Nanobody design against a cupin domain-containing protein from Bacteroidota

Target sequence: MNIAKEITFNVDKPFVLPIRKTETVHIFALGLLKEQIFAKHKTQIPALLVVLQGSILFRINSEEIRLAALDTYQIPIDTEHDVTGLDEENIFMITKEKA

Starting nanobody, numbered sequentially along the chain: QVQLQESGGGLVQAGGSLRLSCAASGRTEDIFAMGWFRQAPGKEREFVATINFSFNVTYYTDSVKGRFTISRDNAKNTVYLQMNSLKPDDTAVYYCAARVRIEDPDYPGGGEIYWGQGTQVTVSS

All structures and binding outcomes here are computed predictions, not measurements.

1. Replacing Tyr59 to Asp in CDR2 and Tyr107 to Trp in CDR3 is strongly disfavored by the calculation. In the starting binder, Tyr59 hydrogen-bonds to target Arg59, and Tyr107 rests against target Val16, His26 and Phe28. The variant cannot be placed reliably, and either replacement could be responsible.

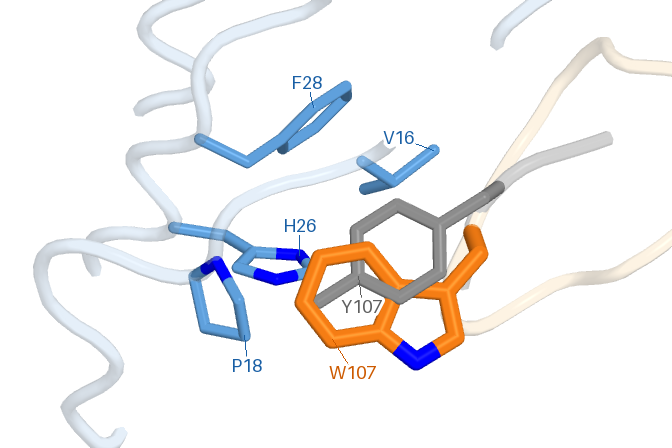
Tyr107 to Trp near target Val16, His26 and Phe28, with the old side chain gray, the new one orange and target residues blue. Here and below, any dashes link polar atoms that lie close in one sampled model; the text counts only contacts that most of the models share.

2. With Asp106 to Glu and Ile113 to Thr, both in CDR3, predicted affinity is essentially unchanged. The longer acid keeps the salt bridge to target Lys21. Thr113 retains the backbone pairing with target Asp12 and adds a hydrogen bond there, without evident gain. The starting design remains the parent sequence.

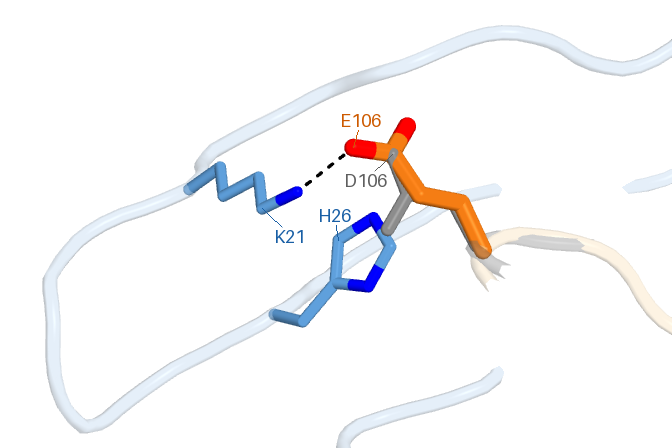
Asp106 to Glu beside target Lys21 and His26.

3. Phe32 to Lys, in CDR1, is predicted to bind far worse. The binder's ring lies against target Ile37 and Ala39, and with lysine no dependable complex emerges. A flexible, charged side chain probably covers this nonpolar patch poorly.

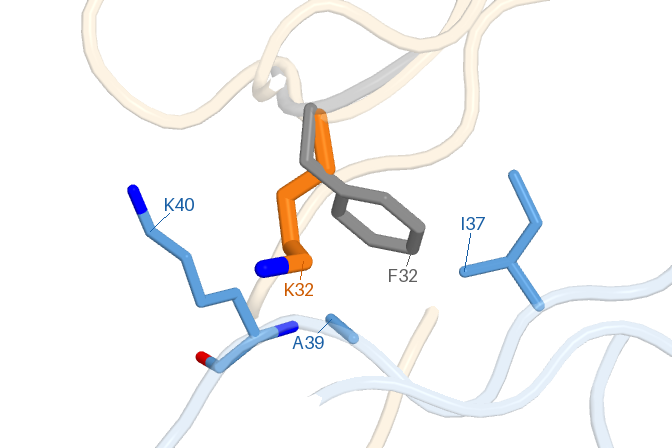
Phe32 to Lys, overlaid on the earlier pose, near target Ile37, Ala39 and Lys40.

4. Arg99 to Tyr, in CDR3, increases predicted affinity. Arginine hydrogen-bonded to the backbone of target Val11; tyrosine instead bonds to the backbone of target Glu35 and leans on Ile37. A ring with a polar tip plausibly suits this strand, although contacts also shift elsewhere, including a new bond from binder Trp115 to target Asp12. This design becomes the parent sequence.

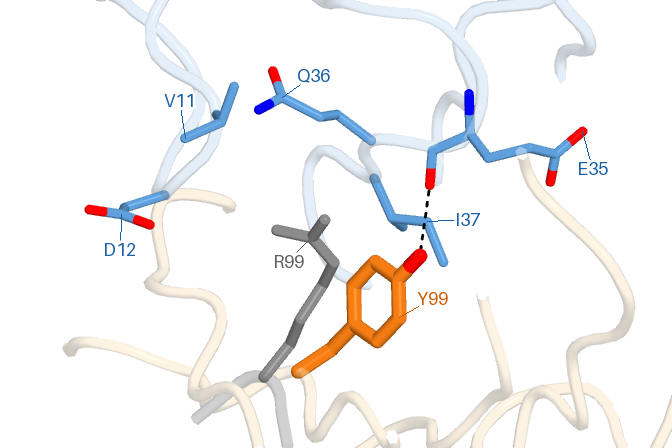
Arg99 to Tyr among target Val11, Glu35 and Ile37.

5. The design with Ser54 to Ile in CDR2 and Glu112 to Lys in CDR3 scores far below the parent sequence and has no reliable placement. Ser54 touched target Lys40, and Glu112 touched target Lys13. Nonpolar bulk beside one lysine or a positive charge beside the other could explain the result.

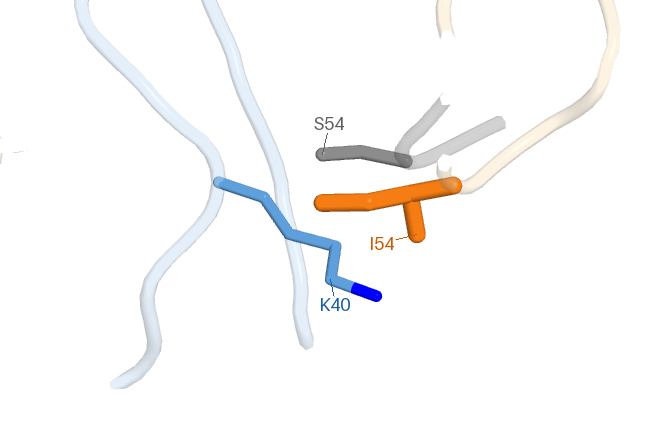
Ser54 to Ile, superimposed on the earlier pose, beside target Lys40.

6. Ser54 to Asp in CDR2, together with Gly111 to Ser in CDR3, is favored by the calculation. Asp54 adds a salt bridge to the existing contact with target Lys40. Gly111 only grazed the target, whereas serine hydrogen-bonds to the backbone of target Ile37. Binder Pro108 also gains a backbone bond to target His41. Either replacement may contribute, and both enter the parent sequence.

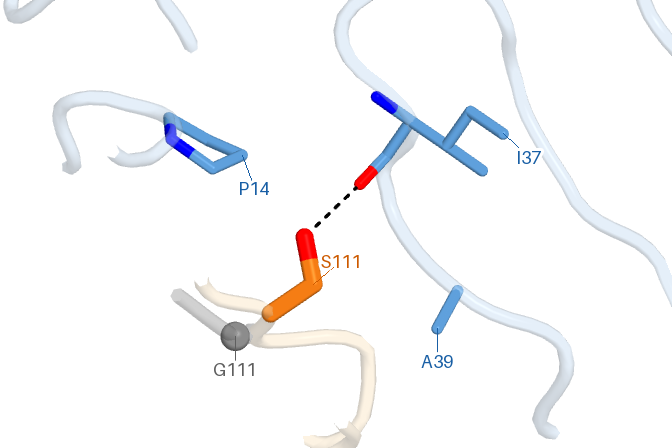
Gly111 to Ser near target Pro14, Ile37 and Ala39.

7. Phe55 to Trp in CDR2 with Val100 to Ala in CDR3 scores level with the parent sequence, and neither is kept. The larger ring retains target Lys40, Arg59, His81 and Asp82, reaches Glu80 and hydrogen-bonds to Asp82. However, binder Asn52 loses its bond to Asp82 and Asp54 loses its salt bridge, so gains and losses may cancel. Position 100 makes no consistent contact.

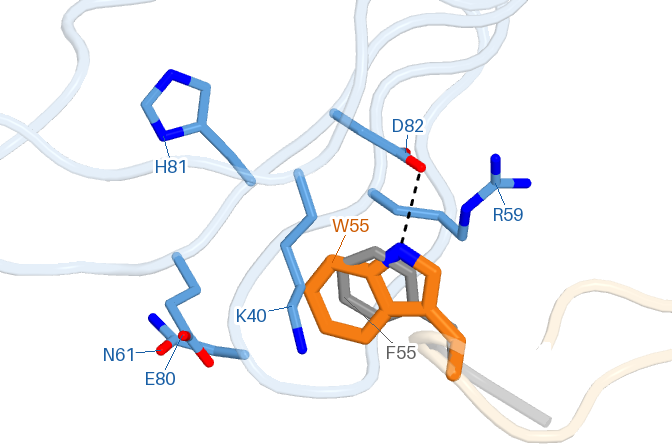
Phe55 to Trp among target Lys40, Arg59, Glu80, His81 and Asp82.

8. Predicted affinity decreases sharply with Val57 to Ser and Tyr59 to Thr in CDR2, plus Gly109 to Arg in CDR3. Ser57 trades nonpolar contact with target Arg59 for hydrogen bonds to Arg59 and Glu64. Thr59 still bonds to Arg59 but loses the tyrosine's contacts with target Leu57 and Glu64. Arg109 presses against target His41, which loses its bond to binder Pro108. These effects cannot be separated.

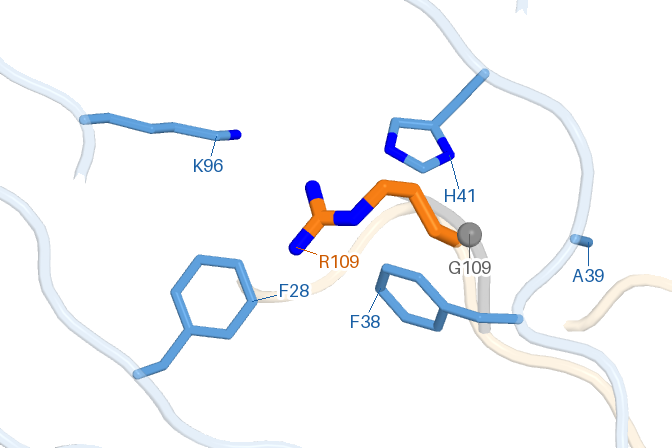
Gly109 to Arg near target Phe38, Ala39 and His41.

9. Gly109 to Ser alone is expected to hurt binding greatly. Serine preserves the backbone pairing with target Ala39, touches Ala39 and His41, and bonds to the backbone of Lys40, while binder Pro108 again loses its bond to His41. Added contacts need not help: this stretch of CDR3 may require glycine's small size or backbone freedom.

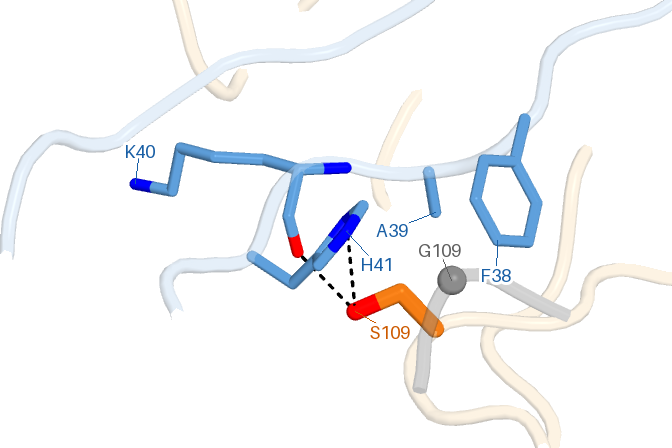
Gly109 to Ser beside target Ala39, Lys40 and His41.

10. Phe55 to His in CDR2 with Ile113 to Val in CDR3 is predicted to bind much worse. Histidine hydrogen-bonds to target Asp82, as binder Asn52 ceases to, but gives up the contacts with target Lys40 and His81. Val113 keeps isoleucine's interactions with target Asp12, making the smaller, more polar ring the likelier cause.

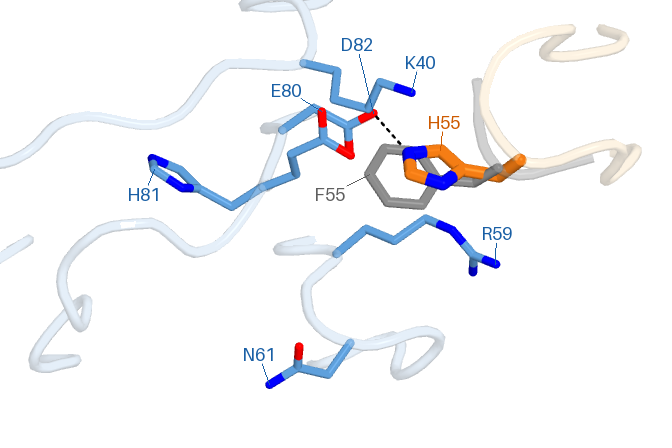
Phe55 to His among target Lys40, Arg59, His81 and Asp82.

11. Glu112 to Ser, in CDR3, makes no real difference to predicted affinity. Glutamate's contact with target Asp12 gives way to a hydrogen bond to that residue's backbone. The negative charge appears dispensable, though the parent sequence keeps Glu112.

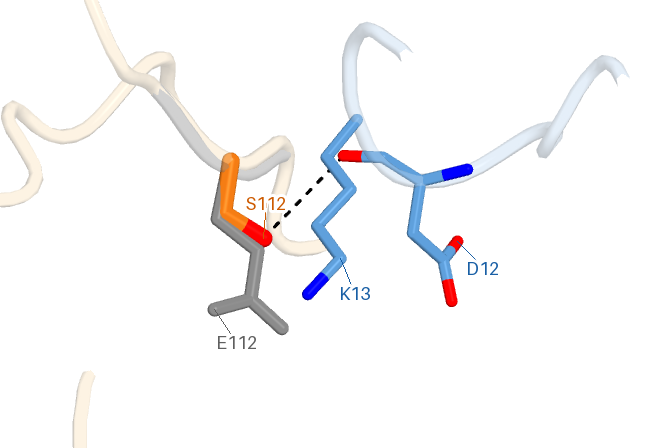
Glu112 to Ser near target Asp12 and Lys13.

12. Phe55 to Trp in CDR2, with Ile102 to Val and Gly110 to Leu in CDR3, scores above the parent sequence. Trp55 extends to target Asn61 and Glu80 and bonds to Asp82, while position 102 has no lasting contact. Gly110 hardly reached the target, but leucine settles against target Val16 and Phe38. Since Trp55 brought no gain in design 7, this nonpolar contact is a plausible, though unisolated, cause. The gain comes despite losing the Asp54 salt bridge and the binder's Asn52 and Pro108 hydrogen bonds. All three replacements are carried forward.

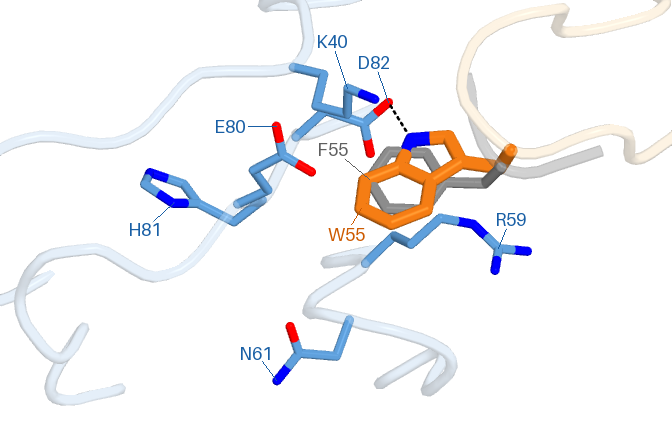
Phe55 to Trp with target Lys40, Arg59, Asn61, Glu80, His81 and Asp82.

13. Asp106 to Glu, now alone, is neither favored nor disfavored by the calculation. The salt bridge to target Lys21 persists and a contact with target His26 appears. Either acid seems able to reach the flexible lysine, and Asp106 stays.

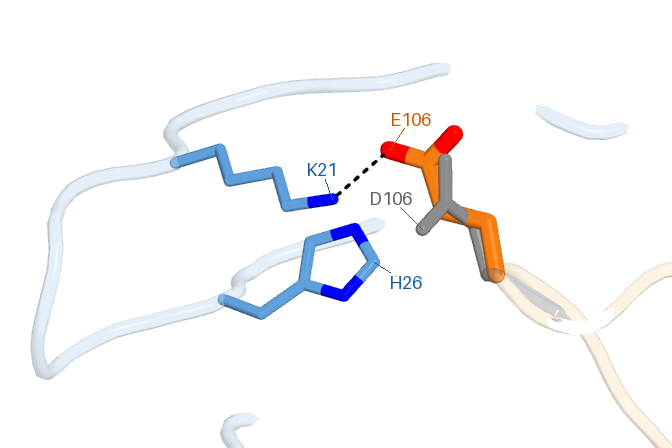
Asp106 to Glu next to target Lys21 and His26.

14. With Gly109 to Asn, predicted affinity decreases. Asparagine keeps the backbone pairing with target Ala39, adds a bond to that backbone and contacts target Phe38 and His41. Meanwhile binder Leu110 loses Phe38. As with serine, a side chain here seems to disturb the neighboring loop residues.

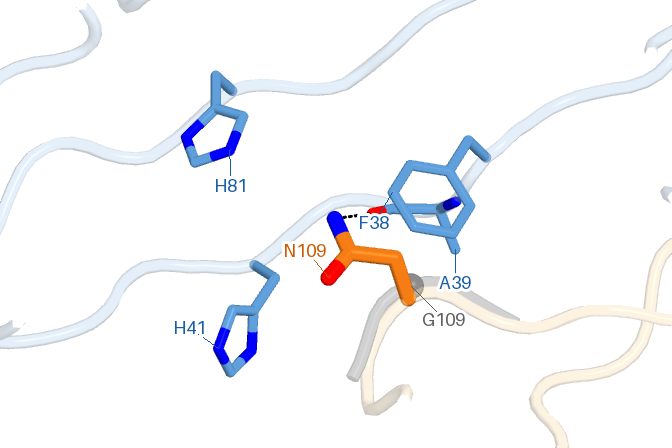
Gly109 to Asn near target Phe38, Ala39 and His41.

15. The calculation heavily disfavors Asp54 to Asn in CDR2 combined with Arg101 to Gly in CDR3. The binder adopts a different pose: both positions leave target Lys40, with Asn54 merely brushing target Lys21 and Gly101 brushing Pro18. Arg101 had little contact to lose, so the local contacts do not readily explain the move.

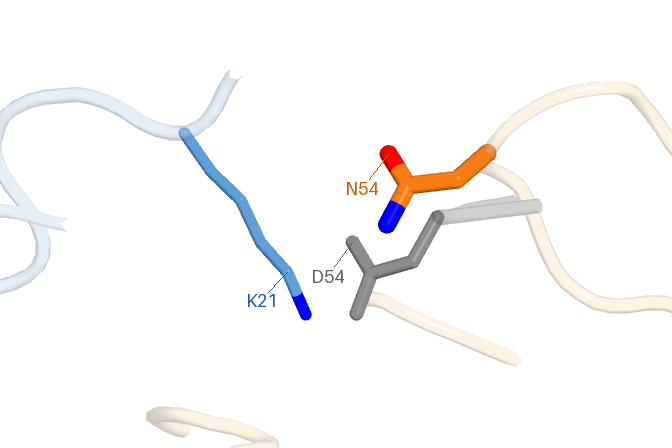
Asp54 to Asn near target Lys21, with the old binder overlaid on the new pose.

16. Asn52 to Gln and Asp54 to Asn in CDR2, with Glu112 to Asp in CDR3, are together expected to hurt binding. Position 52 remains marginal, Asn54 still touches target Lys40, and the shorter Asp112 largely withdraws from target Lys13. Removing the negative charge near Lys40 may matter, but neither design containing Asn54 isolates it.

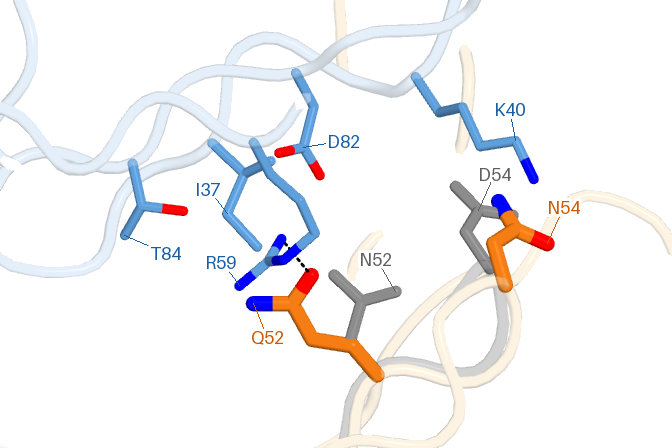
Asn52 to Gln and Asp54 to Asn near target Ile37, Lys40, Arg59 and Asp82.

Design 12 is the best overall, with a confidently modelled interface and predicted binding far better than the start. It carries Ser54 to Asp, Phe55 to Trp, Arg99 to Tyr, Ile102 to Val, Gly110 to Leu and Gly111 to Ser.

Final sequence: QVQLQESGGGLVQAGGSLRLSCAASGRTEDIFAMGWFRQAPGKEREFVATINFDWNVTYYTDSVKGRFTISRDNAKNTVYLQMNSLKPDDTAVYYCAAYVRVEDPDYPGLSEIYWGQGTQVTVSS

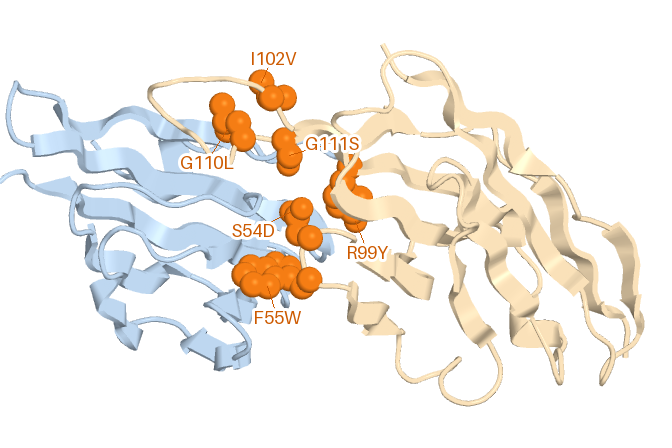
The final complex, with the target pale blue, the binder pale orange and side chains that differ from the start as orange spheres.

The predictions favor a binder that covers the target's nonpolar patches: Phe32 and Tyr99 on target Ile37, Tyr107 on target Val16, His26 and Phe28, and probably Leu110 on target Val16 and Phe38. In CDR2, they favor a large aromatic at 55, between target Lys40 and Arg59, and keeping Tyr59 against target Leu57 and Glu64, although the evidence comes from combined replacements.

Polar contacts complete the modelled interface. Binder positions 109 and 113 pair through their backbones with target Ala39 and Asp12, and Ser111 bonds to the backbone of target Ile37. Either acid serves at 106, facing target Lys21, and Asp is the tentative choice at 54, beside target Lys40.

The clearest things to avoid, by these predictions, are lysine at 32 and a side chain at 109. Smaller residues at 55 or 59, Ile or Asn at 54, and Lys at 112 are suspect, but appear only alongside other replacements.